Biochemist: The target is pyruvate formate lyase activating enzyme from Methylacidiphilum: MKVGGIDAFSLIDFPGKTAAVVFTQGCNFRCPYCYVPQLVIPEQYGTLVPMAKVWRFLEARKEKIDGVVITGGEPTIQEDLEEFIWSIKKMGFLVKLDTNGSHPEVLEKLMKTIDYVAMDFKAPLEKYTESTRSTIEKEQITQSISLLLKGNVDYEFRTTFVSEDITFDDFKSMVTTIAGAKKYVLQKFLPASPLVDPSYSTKHPIDLDIIEKWKNYALKKIKKVIIRNY

The starting nanobody, numbered sequentially along its chain, is: EVQLLESGGGLVQPGGSLRLSCAASGFTFDEYYMSWVRQAPGKGPEWVSGISGSGLLIYYADSVKGRFTISRDNSKNTLYLQMNSLRAEDTAVYYCARSLEVTESLDYDYRGQGTLVTVSS

Structural biologist: All structures and binding effects here are predicted by a model, and none is an experimental result.

Biochemist: What does the first step, tyrosine in place of the binder's Ser52, do?

Structural biologist: Ser52 rests against the target's Asp7 and hydrogen-bonds to it. Computed binding goes down sharply, and no reliable pose emerges. The ring probably cannot fit where serine makes that bond.

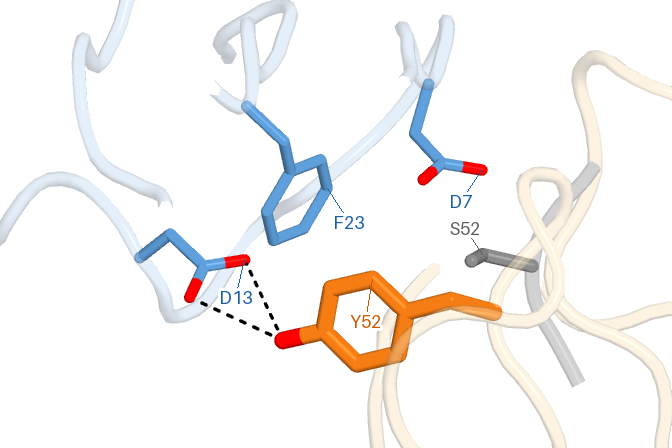
Tyrosine (orange) in place of Ser52 (gray), with target Asp7, Asp13 and Phe23 in blue. Throughout, dashed lines are the polar contacts of just the one model drawn; some don't hold up in repeat predictions, and the text doesn't count them.

Biochemist: And aspartate in place of Ser54, with phenylalanine in place of Tyr59?

Structural biologist: On the target, Ser54 touches Gly5 and hydrogen-bonds to Asp7 through backbone and side chain, while Tyr59 touches Ile12. The pair scores far below the baseline, with no dependable pose. Aspartate may repel Asp7, but either mutation could be responsible.

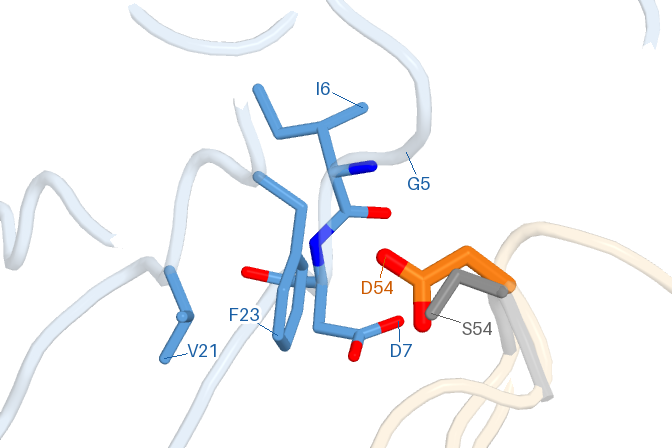
Aspartate in place of Ser54, overlaid on the earlier pose near target Gly5 and Asp7.

Biochemist: What about tyrosine in place of Ser54?

Structural biologist: This replaces the same partner of Gly5 and Asp7, and predicted affinity hardly changes, so the baseline stays. Tyr54 contacts target Gly5, Ile6 and Val49 and hydrogen-bonds to Lys53. Binder Tyr33 and Leu57 reach target Asp7 and Tyr35 respectively, while Ser52 and Tyr59 lose their contacts. Gains seem to offset losses.

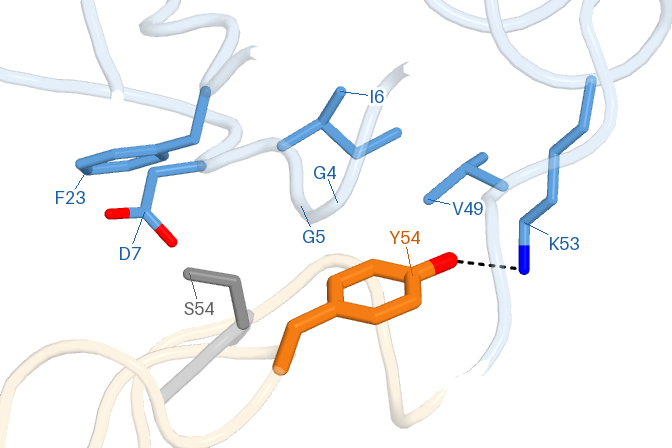
Tyrosine in place of Ser54, with target Gly5, Ile6, Val49 and Lys53.

Biochemist: And asparagine in place of Ser54?

Structural biologist: Again the hydroxyl bonded to Asp7 goes. The design is predicted to bind much worse and cannot be placed confidently. Perhaps asparagine disrupts serine's bonding without tyrosine's compensating contacts.

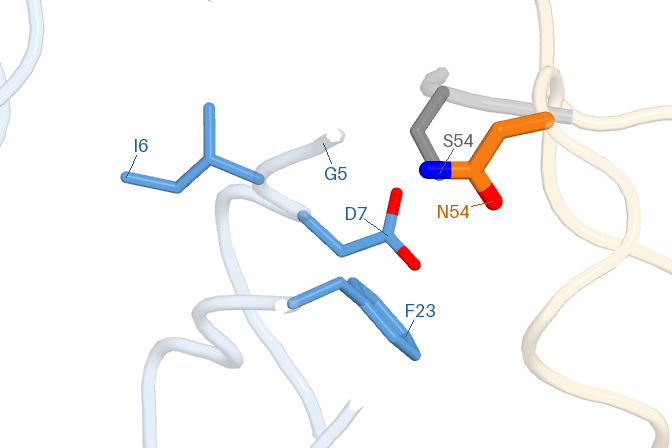
Asparagine in place of Ser54, near target Gly5 and Asp7.

Biochemist: How about glycine in place of Ser54, with leucine in place of Val102?

Structural biologist: Ser54 holds target Asp7, and Val102 lies against target Phe9. Predicted affinity decreases steeply, leaving the pose uncertain. The missing hydroxyl may matter, though the two effects cannot be separated.

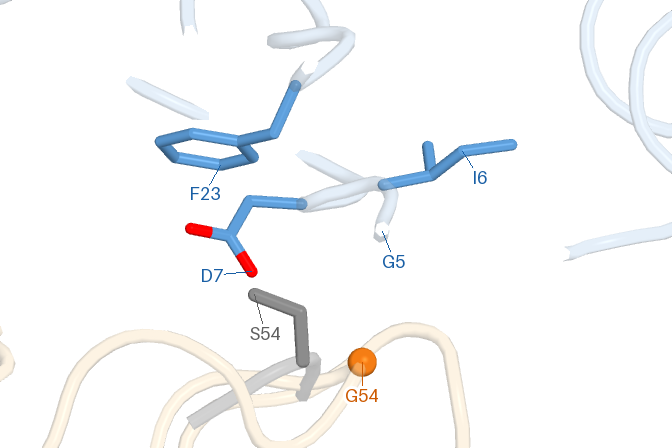
Glycine in place of Ser54, near target Gly5 and Asp7.

Biochemist: What comes of isoleucine in place of Leu100?

Structural biologist: Leu100, in CDR3, only grazes target Ala8 and Phe9. The variant scores about level with the baseline and is not kept. Ile100 settles against Phe9, but one hydrophobic side chain apparently serves as well as the other.

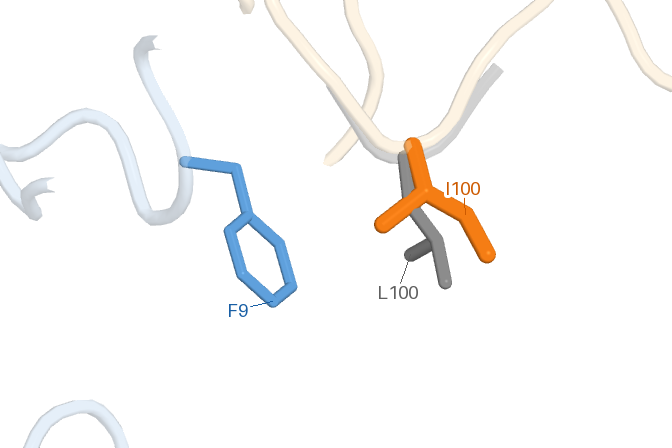
Isoleucine in place of Leu100, beside target Phe9.

Biochemist: And proline in place of Asp30?

Structural biologist: Asp30, in CDR1, forms a salt bridge with target Lys53. By the model, this design is less likely to bind, and its placement is unclear. Proline removes the charge and may also distort the loop.

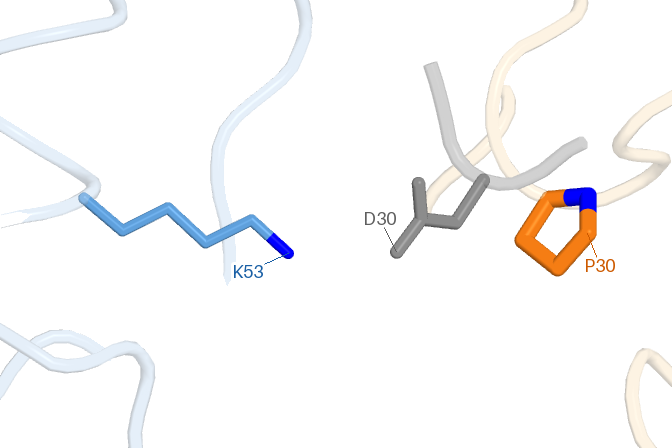
Proline in place of Asp30, beside target Lys53.

Biochemist: What about tyrosine in place of Leu56?

Structural biologist: Leu56, in CDR2, nestles against target Phe23, Gln38 and Leu39. Computed binding is essentially unchanged, so leucine stays. Tyrosine keeps those partners and adds Val36. Binder Leu57 and Tyr59 also reach target Asp13, and binder Glu104 meets Ile12. Extra contacts evidently need not improve a prediction.

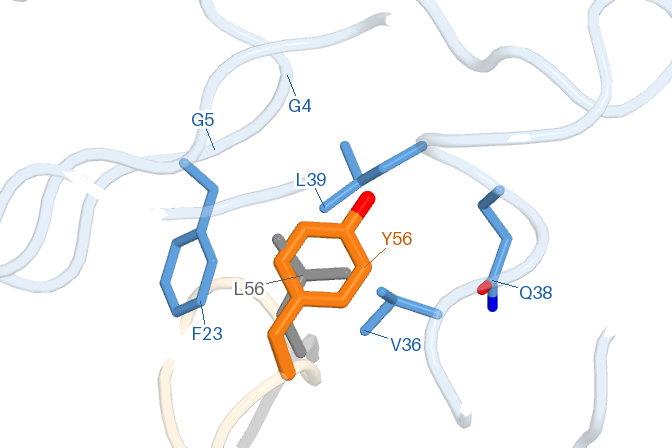
Tyrosine in place of Leu56, among target Phe23, Val36, Gln38 and Leu39.

Biochemist: And glutamate in place of Val102?

Structural biologist: Val102 leans on target Phe9. Predicted affinity increases, making this the new baseline. The pose shifts: binder Glu31, Leu56 and Ile58 gain target Ala8, Gly5 and Pro194 respectively, while binder Ser52, Tyr59 and Glu101 lose packing. Glu102 itself lies near the target's similarly charged Asp13, so its own contacts do not explain the gain.

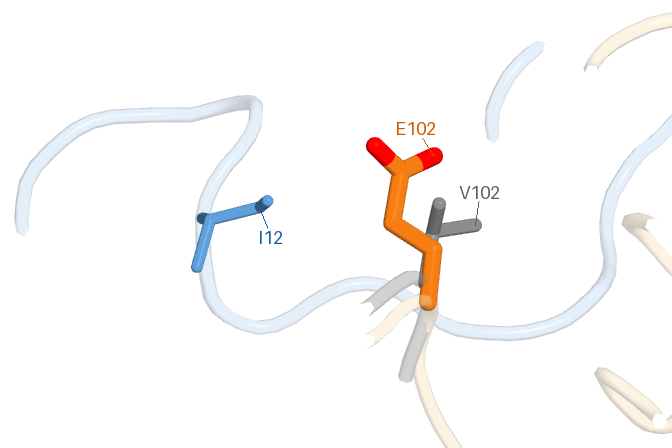
Glutamate in place of Val102 near target Ile12, with the old binder overlaid on the new pose.

Biochemist: What does glutamate in place of Leu100 do?

Structural biologist: Leu100 now sits against target Phe9. The mutation scores below the baseline. Glu100 scarcely reaches that ring, and the pose moves again, giving up the new Ala8, Gly5 and Pro194 contacts although binder Glu101 regains Phe9. A charge here probably suits the aromatic surface poorly.

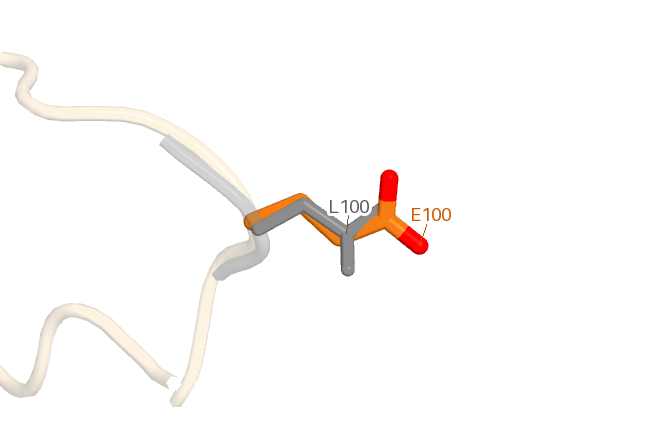
Glutamate in place of Leu100, with the old binder overlaid on the new pose.

Biochemist: How about phenylalanine in place of Leu56, with asparagine in place of Leu100?

Structural biologist: Leu56 contacts target Gly5, Phe23, Gln38 and Leu39, and Leu100 contacts Phe9. Computed binding goes far down, without a trustworthy pose. Since position 56 tolerated tyrosine earlier, the polar Asn100 is the likelier cause, though this step does not isolate it.

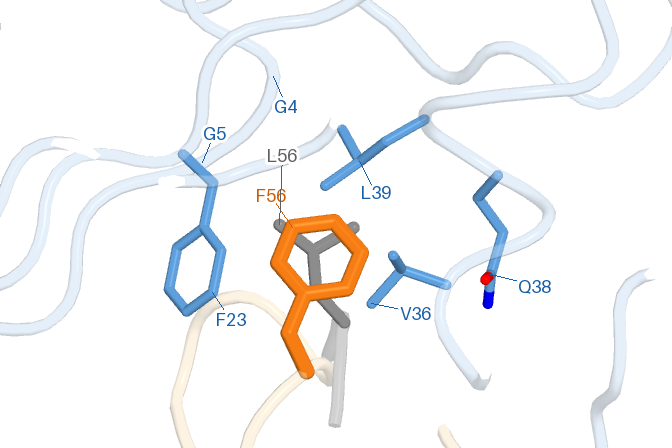
Phenylalanine in place of Leu56, among target Phe23, Gln38 and Leu39.

Biochemist: And isoleucine in place of Leu57, also with asparagine in place of Leu100?

Structural biologist: These leucines touch target Phe23 and Phe9 respectively. The pair is predicted to bind far worse. Ile57 keeps Phe23 and adds Tyr35, whereas Asn100 makes no consistent contact, again suggesting that position 100 needs a hydrophobic side chain.

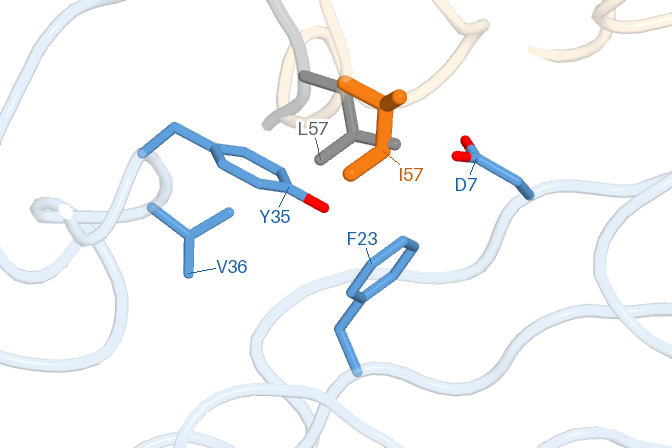
Isoleucine in place of Leu57, near target Phe23 and Tyr35.

Biochemist: What about glycine in place of Ser52, with isoleucine in place of Leu100?

Structural biologist: Ser52 hydrogen-bonds to target Asp7, and Leu100 meets Phe9. The model finds this design much less likely to bind and gives no firm pose. Isoleucine alone was neutral on the earlier baseline, so suspicion falls on losing serine's hydroxyl.

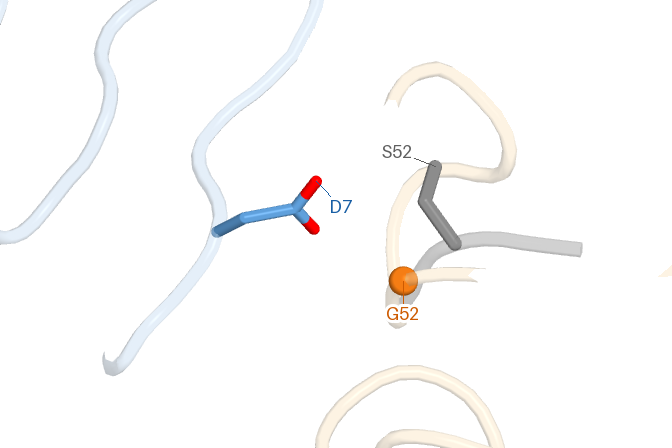
Glycine in place of Ser52, beside target Asp7.

Biochemist: And phenylalanine in place of Glu31?

Structural biologist: Glu31, in CDR1, touches target Ala8 and forms a salt bridge with Arg61. The variant scores far below the baseline, with no convincing pose, plausibly because a neutral ring cannot replace that charge pairing.

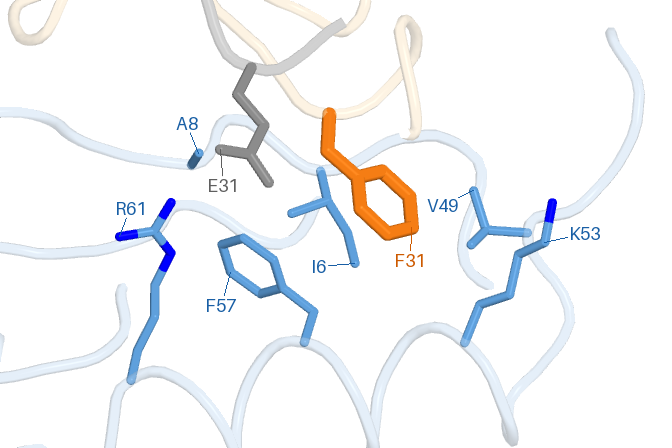
Phenylalanine in place of Glu31, near target Ala8, Phe57 and Arg61.

Biochemist: What comes of arginine in place of Leu57?

Structural biologist: Leu57 rests on target Phe23. Computed binding goes up, and the mutation joins the baseline. Arg57 keeps Phe23, adds Tyr35 and forms a salt bridge with target Asp13, while binder Leu56 loses Gly5. Arginine's long chain seems to preserve the packing while bringing a positive charge to an acidic neighbor.

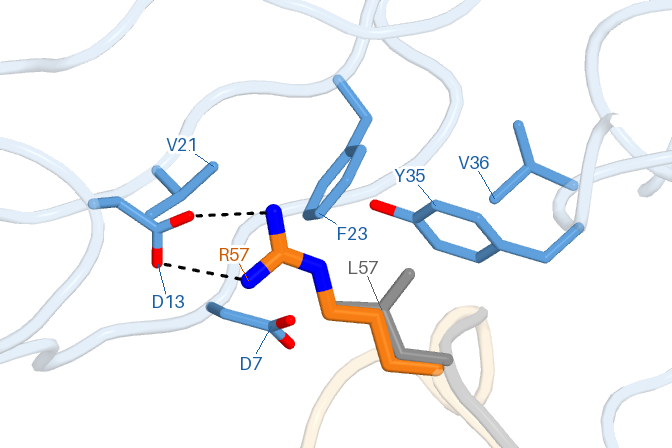
Arginine in place of Leu57, among target Asp7, Asp13, Phe23 and Tyr35.

Biochemist: And histidine in place of Gly53, with alanine in place of Glu101?

Structural biologist: Gly53 makes a backbone hydrogen bond to target Asp7, and in this baseline Glu101 touches target Phe9 and Leu11. The pair is predicted to bind better, and both are kept. His53 lies against Asp7 and Ala8 and hydrogen-bonds to the backbone of Phe9. Ala101 retains glutamate's partners, and binder Arg57 gains a salt bridge with Asp7. The added contacts, the removal of charge beside hydrophobic residues, or both may help.

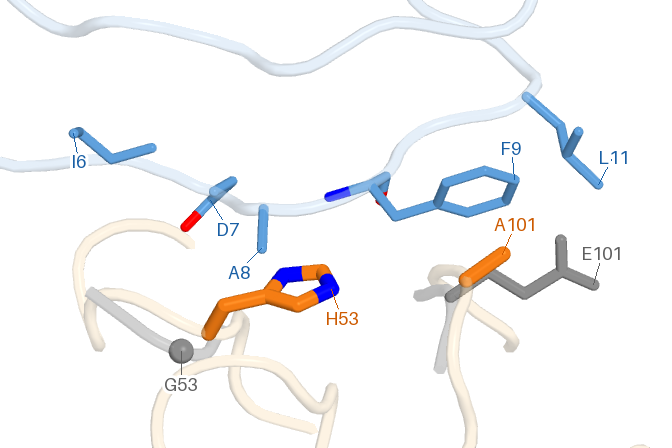
Histidine in place of Gly53 and alanine in place of Glu101, with target Asp7, Ala8, Phe9 and Leu11.

Biochemist: Which design comes out best overall?

Structural biologist: The one carrying His53, Arg57, Ala101 and Glu102, which scores far above the start and has a confidently predicted interface: EVQLLESGGGLVQPGGSLRLSCAASGFTFDEYYMSWVRQAPGKGPEWVSGISHSGLRIYYADSVKGRFTISRDNSKNTLYLQMNSLRAEDTAVYYCARSLAETESLDYDYRGQGTLVTVSS

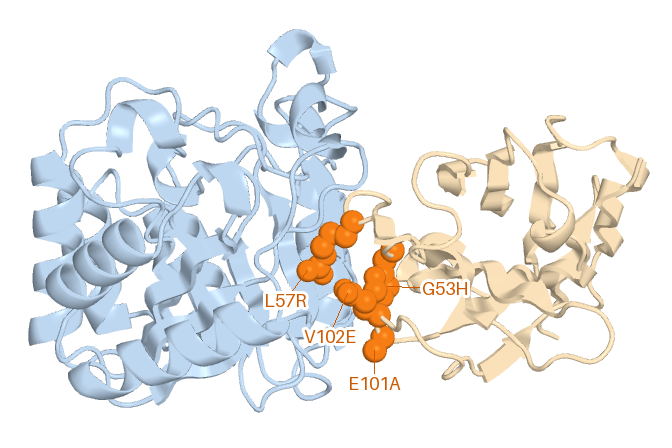
The whole final complex, with the target pale blue, the binder pale orange and side chains that differ from the start as orange spheres.

Biochemist: So what does this target want from a binder?

Structural biologist: The predictions favor a CDR2 built around target Asp7, with small hydrogen-bonding serines at binder positions 52 and 54, and an arginine at 57 reaching both Asp7 and Asp13. Position 56 takes leucine or tyrosine against target Phe23, Gln38 and Leu39. In CDR1, acidic residues at 30 and 31 pair with target Lys53 and Arg61, and in CDR3 a hydrophobic residue at 100 meets target Phe9. The binder's His53 and Ala101 are favored as a pair, and Glu102 for unclear reasons.

The predictions argue against removing the CDR1 acids, making position 100 polar, or replacing either serine, where only tyrosine at 54 breaks even.